User: The target is the KEOPS complex Pcc1-like subunit from Methanomicrobiales.

Target sequence (residues unprefixed): MSLISGKITTYHRNAECVAKAIASDNLKSMQTNSKGNTVITEIKGNKLRSIIASVDDYLMNLSISEDVCSYISEK

Starting antibody Fv (heavy H: and light L:, each numbered sequentially): VH: EVQLVESGGGLVQPGGSLRLSCAASGFTFSKYFMHWVRQATGKGLEWVSGIAPNAVELYPDSVKGRFTISRENAKNSLYLQMNSLRAGDTAVYYCARDLNNYGEYYFVMDVWGQGTTVTVSS VL: DIQMTQSPSTLSASVGDRVTITCRASQSVDDYVAWYQQKPGKAPKLLIYKASTLQSGVPSRFSGSGSGTEFTLTISSLQPDDFATYYCKQNYYGITFGQGTKVEIK

The predicted pose of the binder on its target:
């Protein structure tokens, strides 16, 4: 019943690791999956400003997850 | 001078695909939220899609899963990939720049292109 | 979905008239309303945003007011350049345009 779908796609060397790490912290309105070297997150909502704010928070958390997953990948 | 120039419109059969382009000039394209807005002949305006500087793509339910907005900041270009086209998608498609004055107002279109026409017909 | 309903659909007026166009939202959109002018064969032009803020370069005879569910666009003294179709648009819940109001010469 949402009016708007948001989608953001990012590229990562270890996309599966990043997707798993971020998925545990995601808001209920978000669904994160990996495909190949991409992480795809879909957001649903009714207010554009709320979706933008949620994406800003998501990207902050994504950066942390990528750092952890890059370290693991380089082992 | 700020300009937006759309291209890529044309005639396509139902179920077909078409890719629209919008060339931007006269402003720092990478810093602006951008929109596609369409208008069927003799009808009102309909928001089709938007994309933020951070690349989050936004869609209303009416085009969900069929249209993909994208941008190439290095080329000052905005795109709309339209798949599974229907007769109801026939319209003039406008590229529009969001009024993004220090992040205070998103979703207010202050500069528009002249539009490109998409016709979906058997 | 938020509906934006404009009235009247068509308005006949003479140069010099005061023109008022109204827009009603199906639920509160606070002050997140903009007004656009469109002439045949041309792209829309932004006039007013955030209900009452005049866009740069727009003549001062245009003004906007309202909040919540009712909004007005006023042209204090209609000029020949003002015969056009006017759209309101909300951007609180998605983006929805009104159906338009055509201002015609009487």
């Amino acid at each position: 019943m949402s009016l708007i779908s948001g989608k953001i796609t990012t590229y990562h060397r270890n996309a599966e690791c990043v997707a798993k790490a971020i998925a545990s912290d995601n808001l209920k309105s978000m669904q994160t999956n990996s495909k190949g070297n991409t992480v795809i997150t879909e957001i649903k909502g009714n207010k554009l400003r709320s979706i933008i704010a949620s994406v800003d928070d998501y990207l902050m958390n994504l950066s942390i997850s990528e750092d952890v997953c890059s370290y693991i990948s380089e082992k | 001078e700020v300009q937006l120039v759309e291209s890529g419109g044309g005639l396509v059969q139902p179920g077909g695909s078409l890719r629209l382009s919008c060339a931007a000039s006269g402003f720092t394209f990478s810093k602006y939220f951008m929109h596609w807005v369409r208008q069927a002949t003799g009808k009102g305006l309909e928001w089709v899609s938007g994309i933020a500087p951070n690349a989050v793509e936004l869609y209303p339910d009416s085009v969900k899963g069929r249209f993909t907005i994208s941008r190439e900041n290095a080329k000052n270009s905005l795109y709309l990939q339209m798949n599974s086209l229907r007769a109801g998608d026939t319209a003039v498609y406008y590229c529009a720049r969001d009024l993004n004055n220090y992040g205070e107002y998103y979703f207010v279109m202050d500069v528009w292109g002249q539009g490109t026409t998409v016709t979906v017909s058997s | 979905d938020i509906q934006m309903t404009q009235s009247p659909s068509t308005l006949s007026a003479s140069v010099g008239d005061r023109v008022t166009i109204t827009c009603r939202a199906s639920q509160s959109v606070d002050d997140y309303v903009a007004w656009y002018q469109q002439k045949p064969g041309k792209a829309p032009k932004l006039l007013i945003y955030k209900a009452s803020t005049l866009q740069s370069g727009v003549p001062s005879r245009f003004s906007g007011s309202g909040s919540g569910t009712e909004f007005t666009l006023t042209i204090s003294s209609l000029q020949p350049d003002d015969f056009a179709t006017y759209y309101c648009k909300q951007n609180y819940y998605g983006i929805t345009f009104g159906q338009g109001t055509k201002v015609e010469i009487k």

Expert: All structures and binding effects here are predicted by a model, and none is an experimental finding.

User: What do H:Asn101→Asp and L:Asp30→Glu do together in the first trial?

Expert: Predicted binding is improved, and the pair becomes the baseline. Neither position, in CDR-H3 and CDR-L1 respectively, holds a steady target contact before or after. Elsewhere, H:Phe107 reaches Ile52, L:Tyr93 reaches Met1, and L:Tyr92 gains a backbone hydrogen bond with Leu48. The effect looks indirect, and neither mutation can be credited alone.

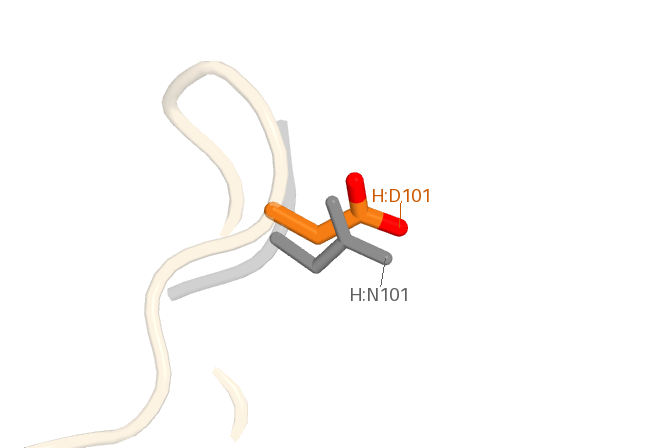
H:Asn101→Asp, with no target residue near enough to draw; close-ups show old side chains in gray, new ones in orange and the target in blue. Each close-up shows one of several predicted models, with close polar atoms joined by dashes; some don't hold up in repeat predictions, and the text doesn't count them.

User: What about L:Tyr93→Leu in CDR-L3?

Expert: It is far inferior by the score. The tyrosine rests against Met1, Asn46 and Lys47, whereas the leucine variant cannot be placed confidently. A flat ring may cover this patch better than a branched side chain.

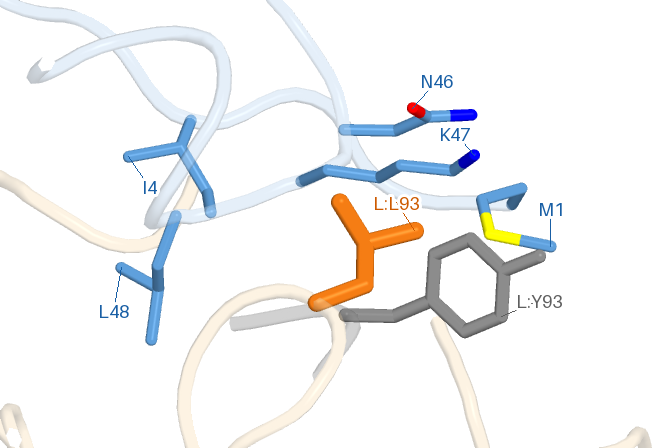
L:Tyr93→Leu, overlaid on the baseline pose near Met1, Asn46 and Lys47.

User: How do H:Leu58→Asn and H:Tyr105→Gln fare?

Expert: Predicted binding is greatly reduced. H:Leu58 in CDR-H2 packs against Ile4, while H:Tyr105 in CDR-H3 only grazes Arg49. The variant has no reliable pose. A polar amide plausibly suits the hydrophobic Ile4 poorly, but the two mutations are not separated.

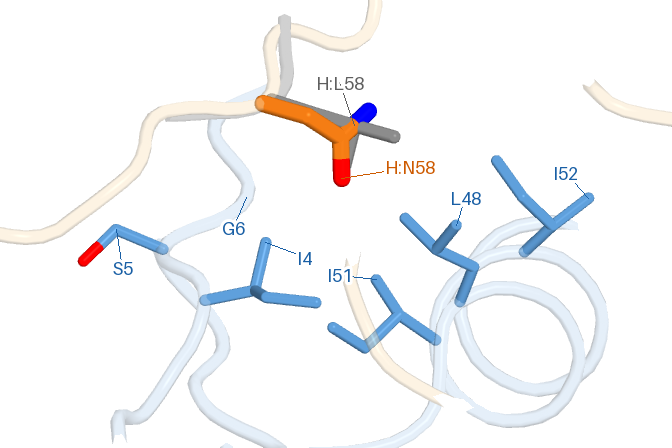
H:Leu58→Asn, overlaid on the baseline pose near Ile4, Leu48, Ile51 and Ile52.

User: And H:Leu58→Tyr alone?

Expert: This is also far inferior by the score. The leucine's fit against Ile4 gives way to an uncertain binding position. Tyrosine may be too bulky for this space between the target's strand and helix.

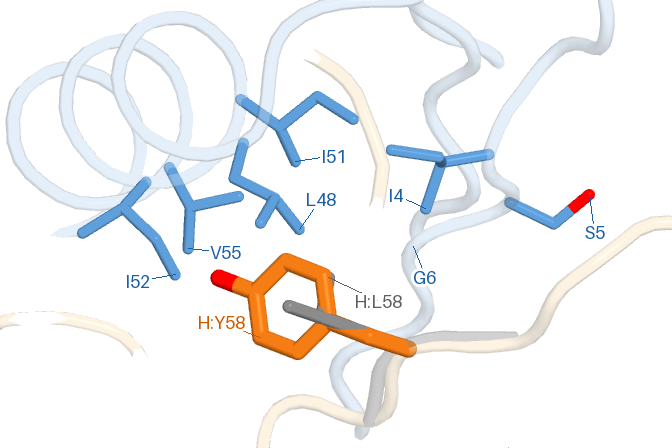
H:Leu58→Tyr, overlaid on the baseline pose near Ile4, Ile51, Ile52 and Val55.

User: What follows from H:Val56→Ala with L:Tyr32→His?

Expert: The pair sharply reduces predicted binding. In the baseline, H:Val56 of CDR-H2 meets Ile8 and Val55, and L:Tyr32 of CDR-L1 lies against Arg49. The variant yields no trustworthy pose. Both side chains shrink, so lost packing at either could be responsible.

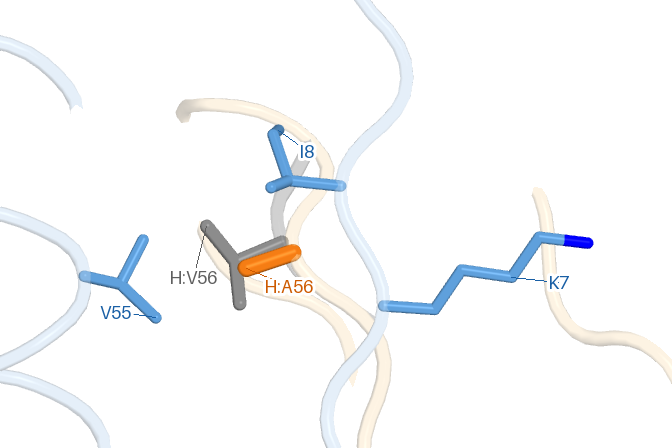
H:Val56→Ala, overlaid on the baseline pose near Lys7, Ile8 and Val55.

User: What does H:Leu58→Gly do?

Expert: Predicted binding is greatly reduced, again without a dependable pose. Glycine has no side chain to offer Ile4 and may loosen the backbone. With the asparagine and tyrosine results, this suggests the site needs a medium-sized hydrophobic residue.

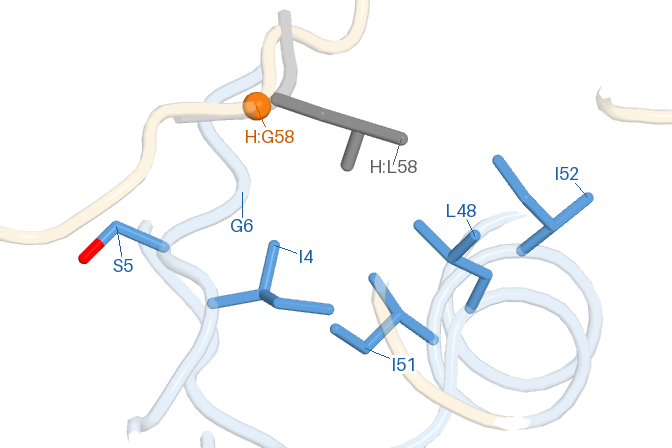
H:Leu58→Gly, overlaid on the baseline pose near Ile4, Leu48 and Ile51.

User: How does H:Tyr106→Glu in CDR-H3 compare?

Expert: It is superior by the score and joins the baseline. Both residues hydrogen-bond to Arg49 through their backbone, while the H:Phe107 contact with Ile52 and the L:Tyr93 contact with Met1 disappear. A negative charge near arginine may help, but no salt bridge appears, so the contacts leave the gain unexplained.

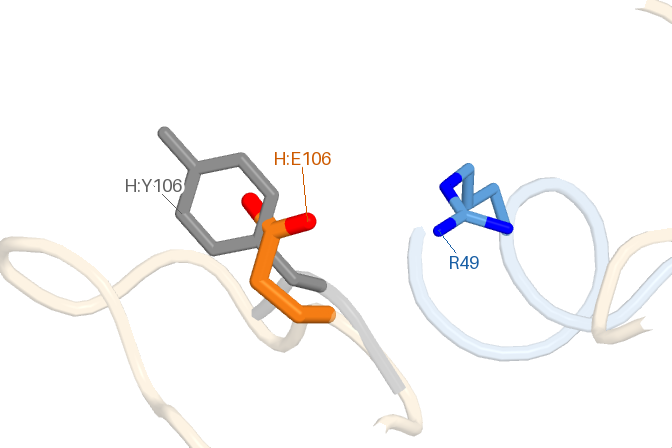
H:Tyr106→Glu beside Arg49.

User: And its neighbor, H:Phe107→Gly?

Expert: Predicted binding is improved, so the glycine is carried forward. Phenylalanine packs against Leu48 and Arg49, while glycine merely brushes Leu48. However, H:Phe33 and H:Ala52 now meet Ile52, and framework H:Trp47 meets Leu48. Removing the ring seems to let the helix settle against these residues. That apparently outweighs losing the H:Val56 contact with Ile8 and the hydrogen bonds from H:Glu106 to Arg49 and L:Asp1 to Ser2.

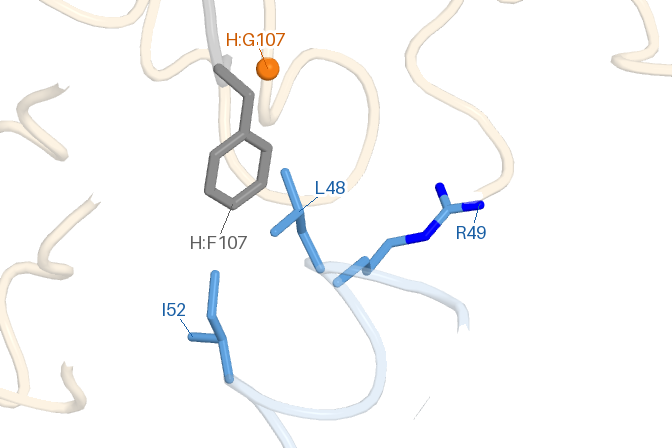
H:Phe107→Gly beside Leu48, Arg49 and Ile52.

User: What happens with H:Asn54→Thr in CDR-H2?

Expert: The variant is inferior by the score. Asparagine hydrogen-bonds to Asp56 and the backbone of Ile52, and touches Val55. Threonine only meets Leu59, and both H:Ala52 and H:Val56 lose Ile52. The shorter side chain probably cannot reproduce the amide's bonds.

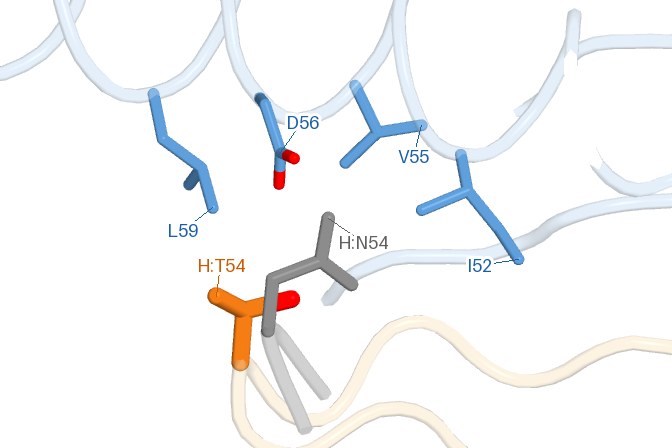
H:Asn54→Thr among Ile52, Val55, Asp56 and Leu59.

User: What about L:Tyr93→Trp?

Expert: Predicted binding is essentially unchanged, and the baseline keeps tyrosine. Tryptophan retains the packing against Asn46 and Lys47 but loses Leu3. Given the leucine result, a broad aromatic face seems to be what matters.

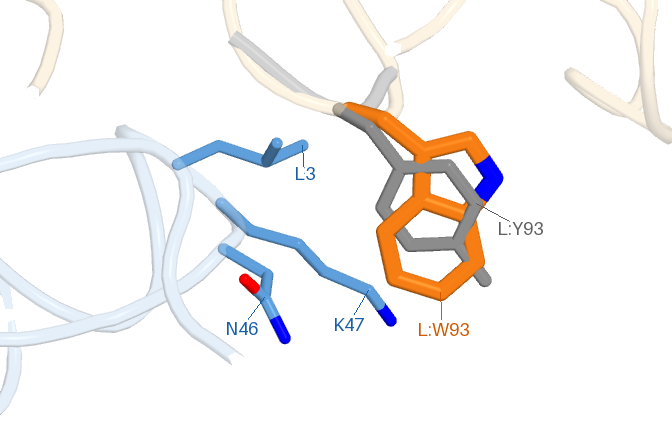
L:Tyr93→Trp near Leu3, Asn46 and Lys47.

User: And L:Tyr32→Ser?

Expert: The two are about level by the score, so tyrosine stays. Its hydrogen bond to Arg49 goes, serine makes no lasting contact, and H:Asp61 loses a backbone bond with Leu3. Meanwhile, H:Glu106 forms a salt bridge with Arg49, which may compensate.

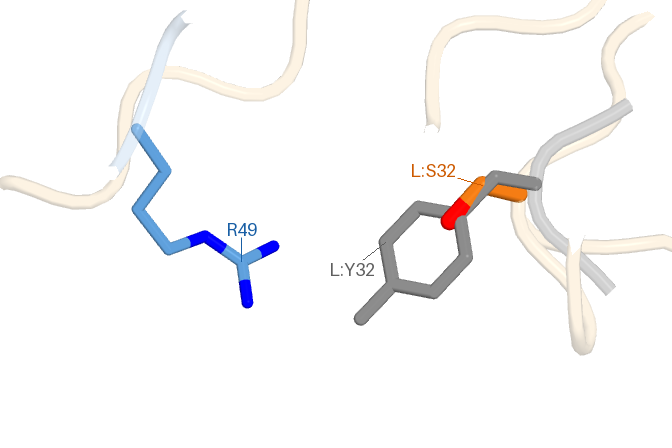
L:Tyr32→Ser beside Arg49.

User: How does H:Ala52→Val in CDR-H2 fare?

Expert: Predicted binding is greatly reduced. Valine still touches Ile52, but H:Asn54 loses its hydrogen bonds and its contact with Val55. The extra bulk may push the loop off the helix. New contacts elsewhere, including a salt bridge between H:Glu106 and Arg49, do not make up for it.

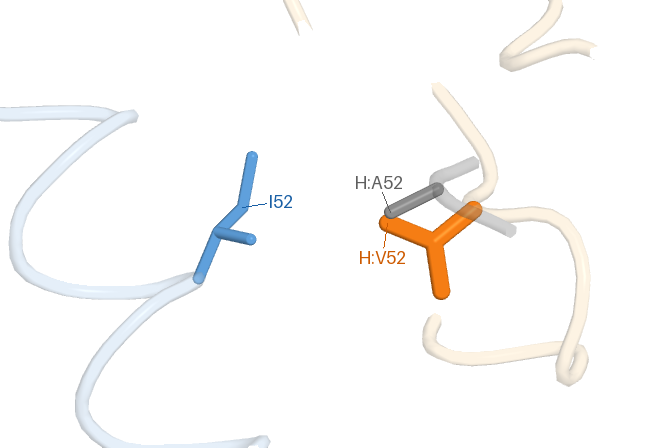
H:Ala52→Val beside Ile52.

User: What do H:Tyr59→Glu and L:Tyr93→His do together?

Expert: They are far inferior by the score. In the baseline, H:Tyr59 of CDR-H2 pairs backbone to backbone with Ser5, and L:Tyr93 covers Leu3, Asn46 and Lys47. No convincing pose emerges for the variant, and this trial alone cannot apportion the loss.

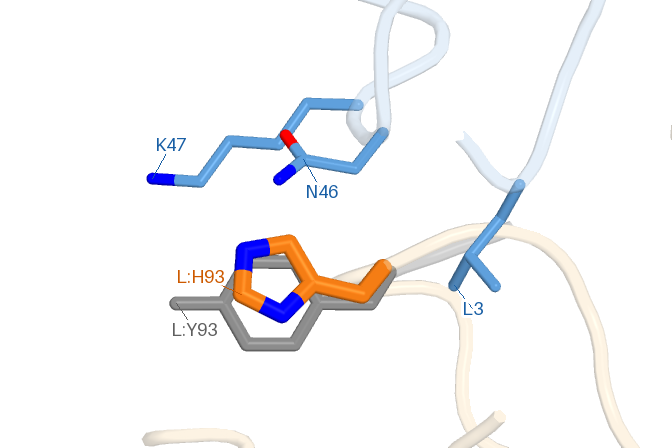
L:Tyr93→His near Leu3, Asn46 and Lys47.

User: And H:Tyr59→Glu by itself?

Expert: Predicted binding is still greatly reduced, so this mutation suffices for a large loss. The backbone bond with Ser5 survives, but H:Ala52 loses Ile52, and H:Asn54 trades Ile52 and Val55 for Leu59. The tyrosine ring may support the loop's shape, though the contacts do not establish that.

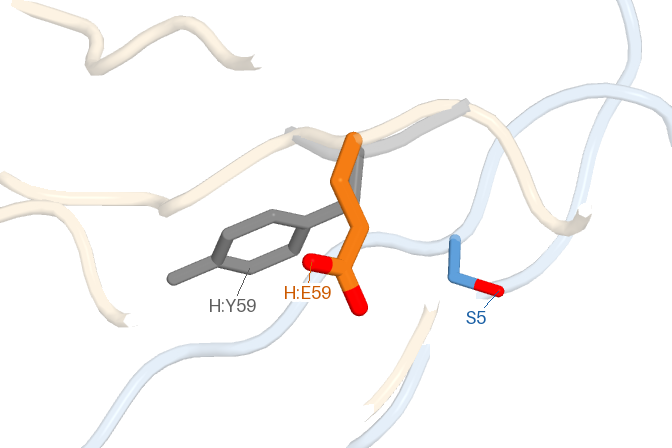
H:Tyr59→Glu beside Ser5.

User: What comes of H:Phe33→Tyr with L:Tyr92→His?

Expert: By the score, the pair is far inferior. In CDR-H1, H:Tyr33 keeps the packing against Ile52. In CDR-L3, L:His92 still touches Lys47 but hydrogen-bonds to Arg49 instead of it. H:Ala52 and H:Asn54 again lose Ile52. Crowding by the added hydroxyl or the switched bond could be the cause.

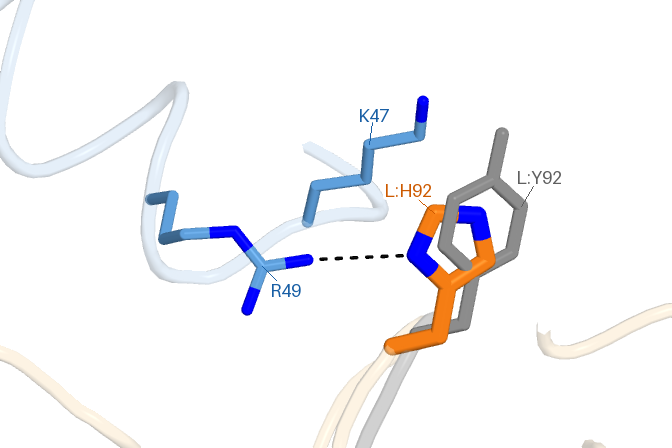
L:Tyr92→His near Lys47 and Arg49.

User: And H:Phe33→Ser with L:Gly94→Glu?

Expert: Predicted binding is reduced. Serine gives up the ring's contact with Ile52, while glutamate in CDR-L3 touches Ile4 but lacks glycine's backbone bond with Asn46. H:Trp47 also loses Leu48, and H:Ala52 and H:Asn54 lose Ile52. Either mutation might unseat the helix.

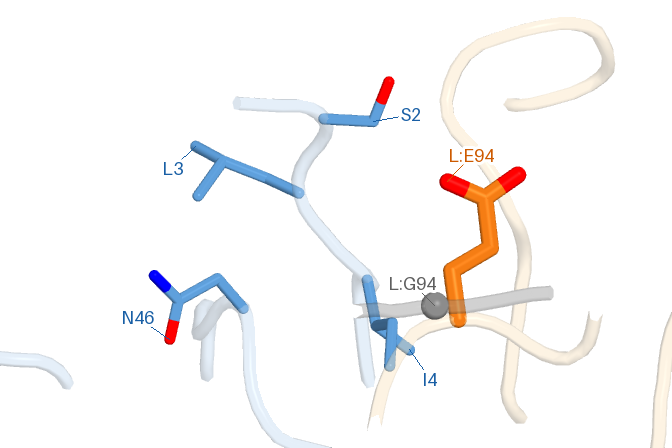
L:Gly94→Glu near Leu3, Ile4 and Asn46.

User: Which design is best overall?

Expert: The baseline carrying H:Asn101→Asp, L:Asp30→Glu, H:Tyr106→Glu and H:Phe107→Gly. It is far superior to the start by the score, and its interface is confidently predicted.

Final sequence: VH: EVQLVESGGGLVQPGGSLRLSCAASGFTFSKYFMHWVRQATGKGLEWVSGIAPNAVELYPDSVKGRFTISRENAKNSLYLQMNSLRAGDTAVYYCARDLNDYGEYEGVMDVWGQGTTVTVSS VL: DIQMTQSPSTLSASVGDRVTITCRASQSVEDYVAWYQQKPGKAPKLLIYKASTLQSGVPSRFSGSGSGTEFTLTISSLQPDDFATYYCKQNYYGITFGQGTKVEIK

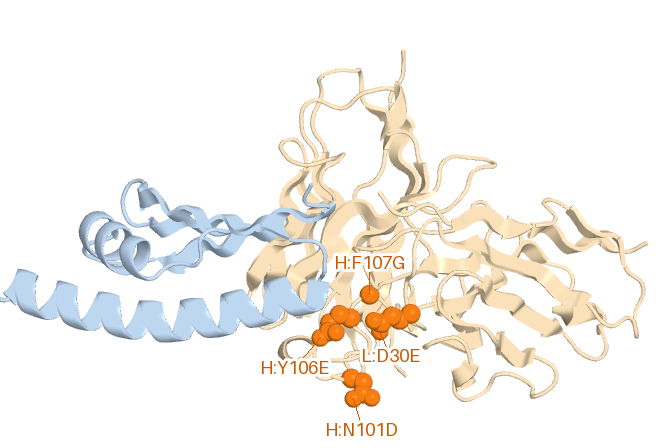
The final complex, with the target in pale blue, the binder in pale orange and side chains that differ from the start as orange spheres.

User: What does this target want from a binder?

Expert: The predictions favor close hydrophobic packing around Ile4, Leu48, Ile51 and Ile52, with leucine at H:58, a small alanine at H:52, and H:Phe33, H:Trp47, H:Val56 and L:Ile95 alongside. H:Glu57, H:Tyr59 and H:Asp61 pair their backbones with the target's strand at Lys7, Ser5 and Leu3, while the amide of H:Asn54 anchors the helix.

At the Asn46–Lys47 loop, they favor tyrosine or tryptophan at L:93, flanked by L:Tyr92 and L:Gly94, although those neighbors are changed only in pairs. Near Arg49, they prefer glutamate at H:106 and glycine at H:107, and L:32 tolerates serine.

They argue against added bulk at H:52, a much larger or smaller residue at H:58, threonine at H:54, glutamate at H:59 and leucine at L:93.